The target is ribonuclease VapC from Burkholderiaceae, and the binder is a 64-residue minibinder.

Target sequence: MTVAAPNRFAVDSNVVVYLFSNDAAKADKAEALMACERSNPVISTQVMNEVTLVVSRKMGLSWPEIESILEDVEVLCEVVPLTLEVHKEARRVAAHYGFRFYDSCIIAFALLNDCDVLYSEDMHHGQVIFDRLTVVNPFL

Starting binder: MPKPAFGSPAWRRMMRREYQKRLRANQAAFARVAAGGSTIESDPRLRRLARMIRLFSLKVKATQ

The predicted pose of the binder on its target:
Amino acid sequence: MTVAAPNRFAVDSNVVVYLFSNDAAKADKAEALMACERSNPVISTQVMNEVTLVVSRKMGLSWPEIESILEDVEVLCEVVPLTLEVHKEARRVAAHYGFRFYDSCIIAFALLNDCDVLYSEDMHHGQVIFDRLTVVNPFL
Amino acid sequence: MPKPAFGSPAWRRMMRREYQKRLRANQAAFARVAAGGSTIESDPRLRRLARMIRLFSLKVKATQ
């Protein structure tokens, strides 16, 4: 499925993590998304937490290296805190669609931040939520 | 300090500054690799740095 370039989009943590991976094909695709000419990707503070966990545990980076990566992400992305209102919307999404709750949280975050598209490897490609948000797997 | 709005003149100045900062901070490491005949691709740390610098470059270019 091809989606027109969105005006505002969210990315899941797996997209950000691929920037730092040895999988060049996926890293190139993540780079292309992050280089969007129209806007910066929107990410939650939970995405920042997940990036921190991955780079510290799986890549074995020192804290100065981790801080450098996080500074880069903060400059390149719009980082938005998670709120109670996102949690309330996540409950509505989960009840309506039956998604796993943490997937519902990511979707709710994108909805409440007015995103047209959510990029993630781990969700159902092409799913449209409330006629407002399209989930896209950019690695297909 | 709050980040400037995407695409604003202040945002463009910030991005150019951030790009140049990273380029300068890593120039010696990249020059050493080039002089020694090895490749950035052989060192995962250098590969990551090069990718991030390229991404900053693309954002600067896209919003000029």

The site on the target combines a hydrophobic patch (Leu19, Phe20, Met34, Ala35, Val75, Leu76) with acidic residues such as Asp28, Glu31 and Asp72, and a loop from Cys36 to Asn40. The starting binder meets it mainly through helix 2, with further contacts from helix 1 and an N-terminal loop.

All structures and effects here are computed predictions, and none has been confirmed by experiment. Each substitution is made in the binder and compared with the parent, the best design up to that point.

## Mutant 1: Lys59 to Trp

Lys59 to Trp appears detrimental to predicted binding. In the parent, this helix 2 lysine hydrogen-bonds to target Asn40 and the backbone of Met34, Cys36 and Ser39, and rests against Ala35. Tryptophan trades all of that for contact with target Glu37, perhaps because its rigid ring is too bulky to settle beside the loop.

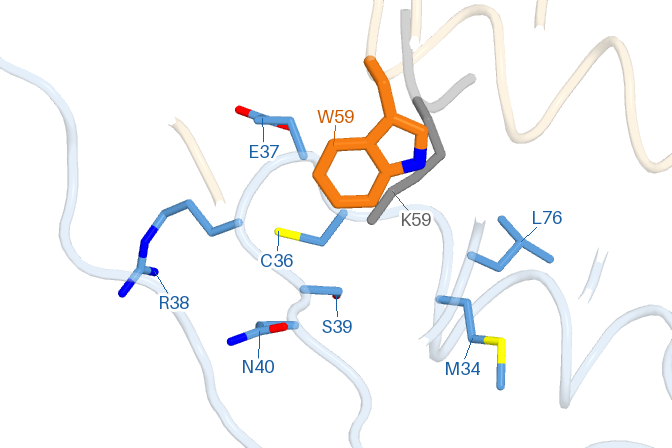
Lys59 to Trp, with the old side chain gray, the new one orange, and target residues including Met34, Glu37 and Asn40 blue. In every panel, a dashed line is a polar contact in that particular model; the description keeps to bonds found in a majority of the models.

## Mutant 2: Met52 to Leu

The Met52 to Leu variant is predicted to keep roughly the parent's affinity. Both side chains reach from helix 2 to target Phe20 and Asp72, so leucine seems an adequate hydrophobic replacement. Binder Arg51 and Lys59 lose some hydrogen bonds to the target backbone at no evident cost. Met52 stays.

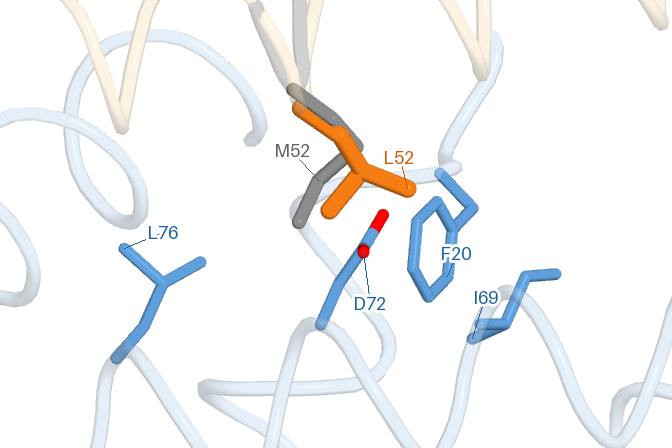
Met52 to Leu, with target Phe20, Ile69, Asp72 and Leu76.

## Mutant 3: Arg48 to Phe

With Arg48 to Phe, modelled binding comes out weaker than for the parent. The helix 2 arginine lies against target Phe20, Leu61 and Ile69. Phenylalanine exchanges target Leu61 for target Met59, and binder Met52 loses touch with Phe20. The ring may disturb the neighbouring packing, and removing a positive charge near an acidic surface could add to the cost.

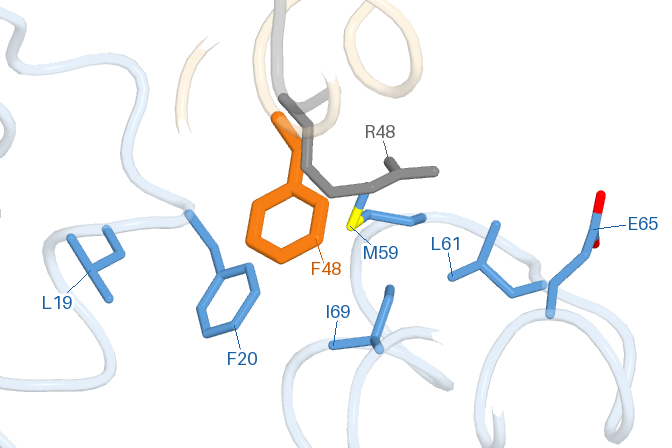
Arg48 to Phe, with target residues including Phe20, Met59, Leu61 and Ile69.

## Mutant 4: Leu58 to Met

The computed outcome of Leu58 to Met is no real change in binding. Methionine touches target Glu31 and Ala35 just as leucine does, suggesting that this helix 2 position has no particular need for a branched side chain. The parent is unchanged.

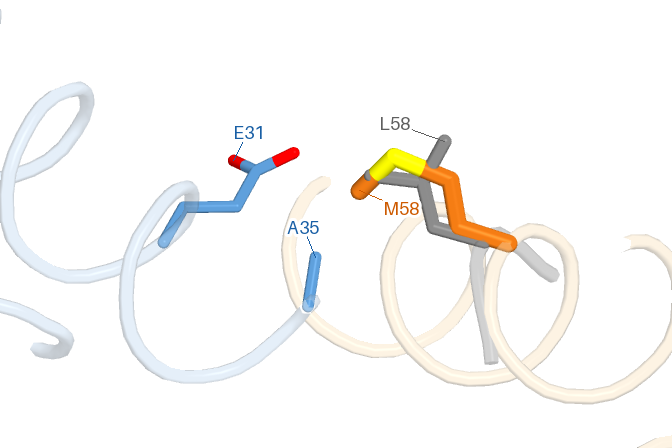
Leu58 to Met, with target Glu31 and Ala35.

## Mutant 5: Lys59 to Leu

Lys59 to Leu appears inconsequential for predicted binding. Leucine keeps the contact with target Ala35 and gives up the lysine's hydrogen bonds. Those bonds are either dispensable or offset by new contacts, such as a salt bridge from binder Arg48 to target Glu65. Bulk therefore looks the likelier problem with tryptophan here. Lys59 stays.

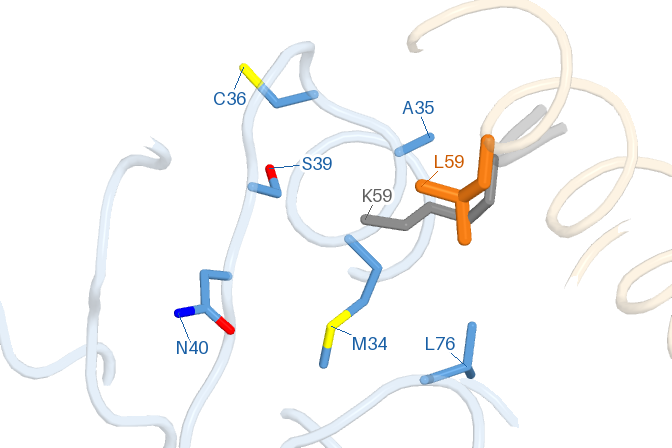
Lys59 to Leu, with target residues including Met34, Ala35 and Asn40.

## Mutant 6: Glu18 to Val

The Glu18 to Val variant is expected to lose a great deal of affinity. Glutamate on helix 1 leans against target Val75, whereas the mutant cannot be placed reliably on the target. Valine is short, branches next to the backbone and suits helices poorly, so it may unsettle helix 1 or its approach.

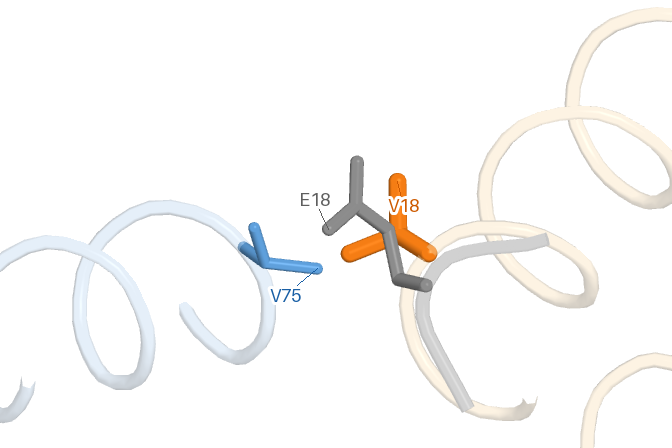
Glu18 to Val, laid onto the parent's pose, with target Val75.

## Mutant 7: Leu55 to Pro

With Leu55 to Pro, predicted binding comes out far weaker than for the parent. Leucine sits in the hydrophobic patch among target Leu19, Met34, Ala35 and Leu76, and no dependable binding mode emerges for the mutant. Proline lacks the backbone hydrogen that a helix needs, so it probably distorts helix 2 as well as removing this packing.

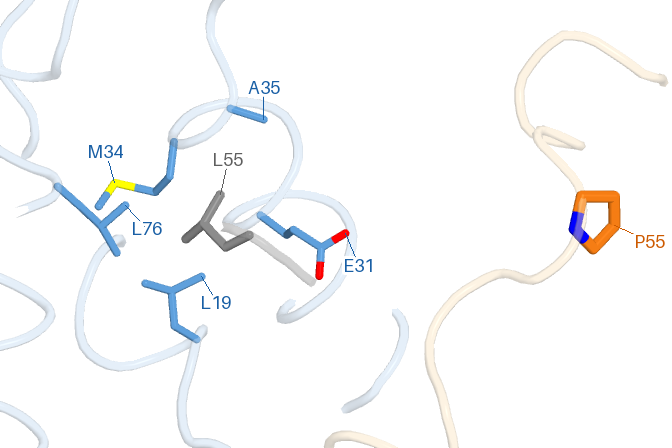
Leu55 to Pro, laid onto the parent's pose, with target Leu19, Glu31, Met34, Ala35 and Leu76.

## Mutant 8: Phe56 to Asp

The modelled outcome of Phe56 to Asp is a large loss of binding. The helix 2 phenylalanine covers target Asp72, Val75 and Leu76, and with aspartate the binder's placement becomes uncertain. A small acid would leave the hydrophobic surface uncovered and bring a like charge close to Asp72.

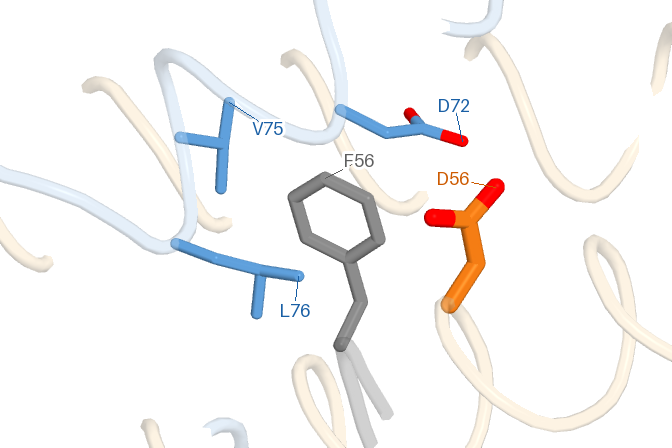
Phe56 to Asp, with target Asp72, Val75 and Leu76.

## Mutant 9: Met14 to Ile

Met14 to Ile appears detrimental to computed binding. The helix 1 methionine only grazes target Val75, and isoleucine makes no consistent contact. Elsewhere contacts both come and go, with binder Phe56 parting from target Asp72, for example. These shifts do not clearly explain the loss.

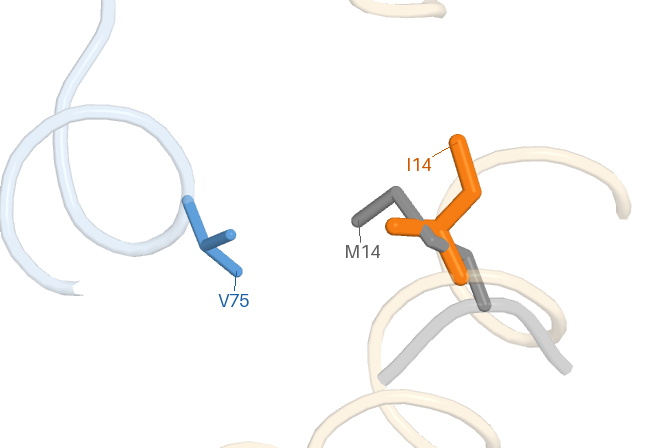
Met14 to Ile, with target Val75.

## Mutant 10: Arg54 to Leu

The Arg54 to Leu variant is predicted to retain about the parent's affinity. Leucine on helix 2 still lies against target Glu31 but cannot form the arginine's salt bridge. That bridge may be redundant, since binder Arg51 also pairs with Glu31. The substitution is not kept.

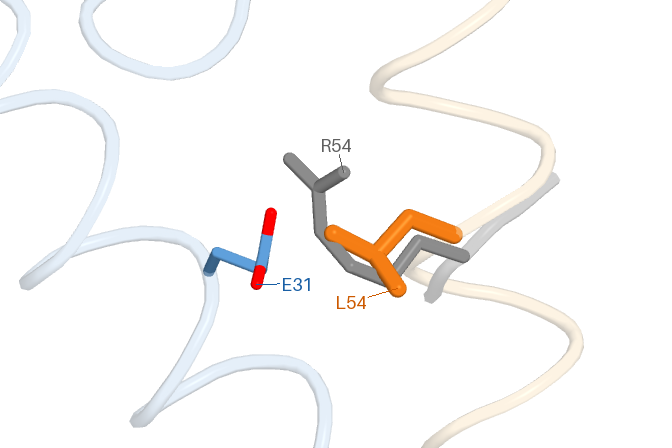
Arg54 to Leu, with target Glu31.

## Mutant 11: Phe56 to Glu

With Phe56 to Glu, computed binding comes out much weaker than for the parent. As with aspartate, the complex has no trustworthy arrangement. The longer acid apparently cannot replace the ring against target Val75 and Leu76 either, and it would face the same repulsion from Asp72.

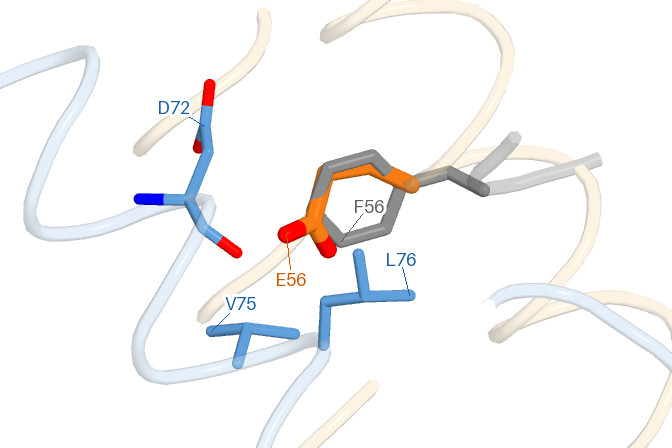
Phe56 to Glu, with target Asp72, Val75 and Leu76.

## Mutant 12: Ala62 to Arg

The predicted outcome of Ala62 to Arg is a gain in binding. Near the end of helix 2, alanine touches only target Glu37. Arginine keeps that contact, reaches target Ala35 and hydrogen-bonds to its backbone, while binder Thr63 now meets Glu37 too. Longer reach and a positive charge beside an acidic residue plausibly both help. This mutant becomes the parent.

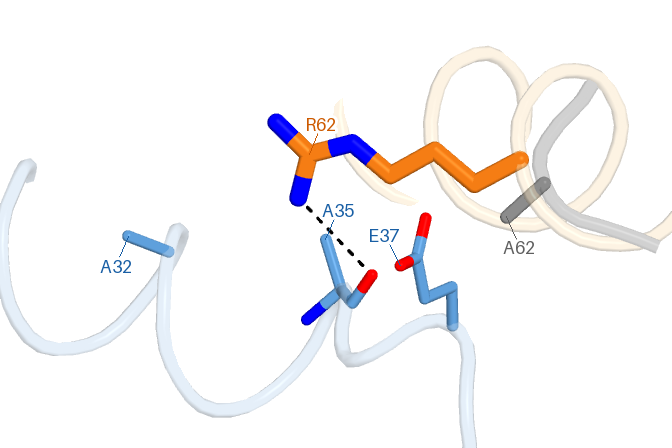
Ala62 to Arg, with target Ala32, Ala35 and Glu37.

## Mutant 13: Glu18 to Lys

Glu18 to Lys appears strongly beneficial to predicted binding. Lysine touches target Val75 as glutamate does, so the contact changes lie elsewhere. Binder Tyr19 gains a hydrogen bond to target Asn40 and contact with Val75, and binder Arg22 bonds to the backbone of target Ser68. Lys3 and Phe6 in the binder's loop give up some contacts.

Reversing the charge may let helix 1 sit better against an acidic surface, while lysine keeps the length and helix preference that valine lacks. The new parent carries both Lys18 and Arg62.

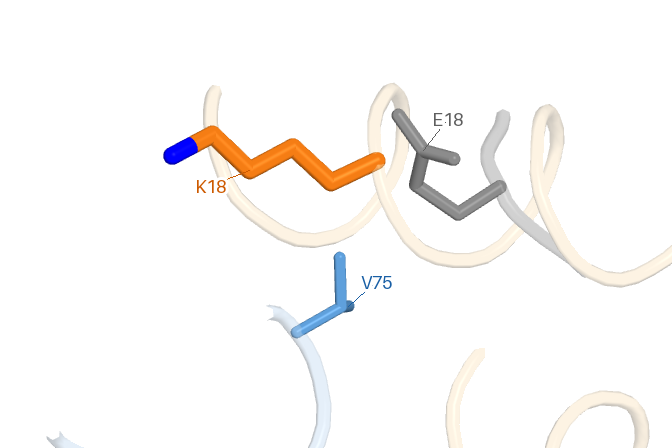
Glu18 to Lys, with target Val75.

## Mutant 14: Arg54 to Leu

On the new parent, the Arg54 to Leu variant is expected to keep about the same affinity. The salt bridge to target Glu31 disappears, and this time leucine has no stable contact at all. Binder Arg51 loses its packing against Glu31 but keeps its salt bridge, which again suggests that Arg54 is secondary. The parent stands.

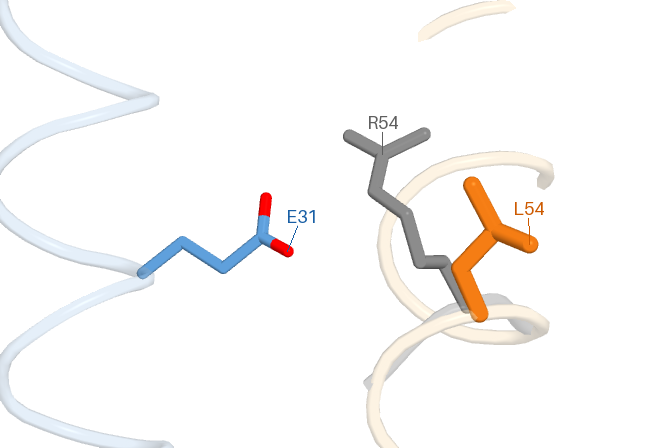
Arg54 to Leu, shown beside target Glu31.

## Mutant 15: Lys18 to Phe

With Lys18 to Phe, modelled binding comes out far weaker than for the parent. Lysine's partner, target Val75, is hydrophobic, yet the aromatic mutant finds no reliable position on the target. Together with valine, this points to a preference for a long, flexible, polar side chain, though there are no mutant contacts to confirm the reason.

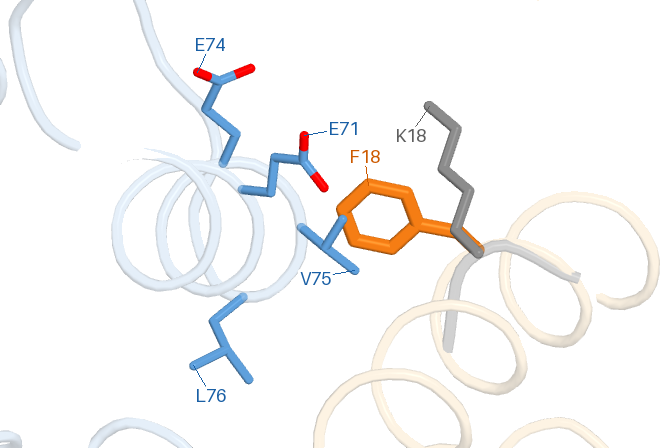
Lys18 to Phe, laid onto the parent's pose, with target Glu71, Glu74, Val75 and Leu76.

## Mutant 16: Arg62 to Lys

The computed outcome of Arg62 to Lys is essentially unchanged binding. In the current parent, arginine hydrogen-bonds to the backbone of target Ala35 and lies against Glu37, forming a salt bridge with it. Lysine reproduces all of this, so either long cation seems to serve. Arg62 stays.

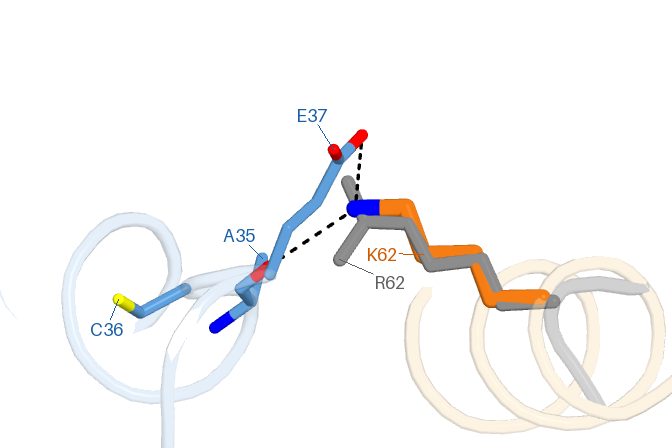
Arg62 to Lys, with target Ala35, Cys36 and Glu37.

## Mutant 17: Leu58 to Glu

Leu58 to Glu appears to matter little for predicted binding. In this parent, leucine only brushes target Ala35, and glutamate makes no lasting contact. The position is probably peripheral enough for an acid to face solvent, in keeping with its tolerance of methionine. Leu58 is retained.

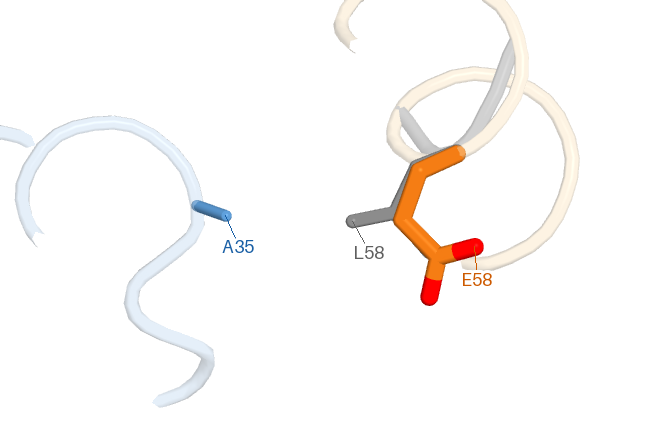
Leu58 to Glu, with target Ala35.

## Mutant 18: Arg51 to Tyr

The Arg51 to Tyr variant is predicted to lose much of its affinity. The helix 2 arginine forms salt bridges with target Asp28 and Glu31 and a hydrogen bond to the backbone of Ala27. Tyrosine touches the same residues and hydrogen-bonds to Asp28, but cannot balance their charge, which is the likely cause.

Binder Tyr19 and Lys59 also lose their bonds to target Asn40, and binder Arg62 its bridge to target Glu37. A new bridge from binder Arg54 to target Asp28 does not make up the difference.

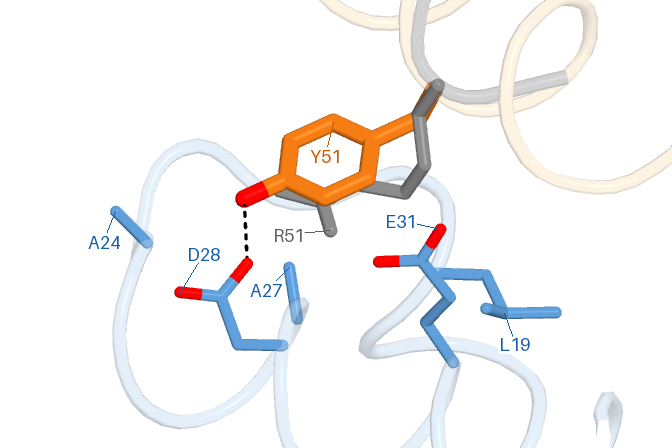
Arg51 to Tyr, with target residues including Ala27, Asp28 and Glu31.

## The best design

The best design is mutant 13, which carries Ala62 to Arg and Glu18 to Lys. Its predicted binding is far stronger than that of the starting binder, and its interface is modelled with confidence.

Final binder: MPKPAFGSPAWRRMMRRKYQKRLRANQAAFARVAAGGSTIESDPRLRRLARMIRLFSLKVKRTQ

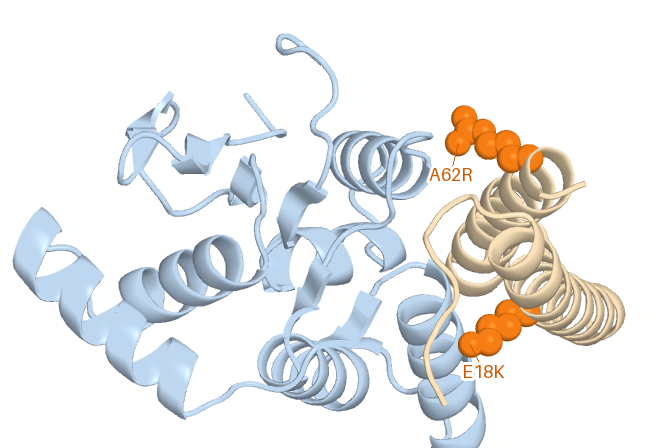
The final complex, with the target pale blue, the binder pale orange, and the substituted Lys18 and Arg62 side chains as orange spheres.

## What this target wants

The predictions favor a helix with a hydrophobic centre flanked by positive charges. Binder Leu55 and Phe56 cover target Met34, Ala35, Val75 and Leu76, while methionine or leucine at position 52 meets target Phe20. Around them, the preferred binder residues are arginine at 51 for target Asp28 and Glu31, arginine or lysine at 62 for target Ala35 and Glu37, and lysine at 18 beside target Val75. Binder positions 54 and 58 tolerate the substitutions tried, and 59 accepts leucine.

In the binder, the predictions argue against proline at 55, acids at 56, valine or phenylalanine at 18, isoleucine at 14, and the aromatic replacements tried for Arg48, Arg51 and Lys59.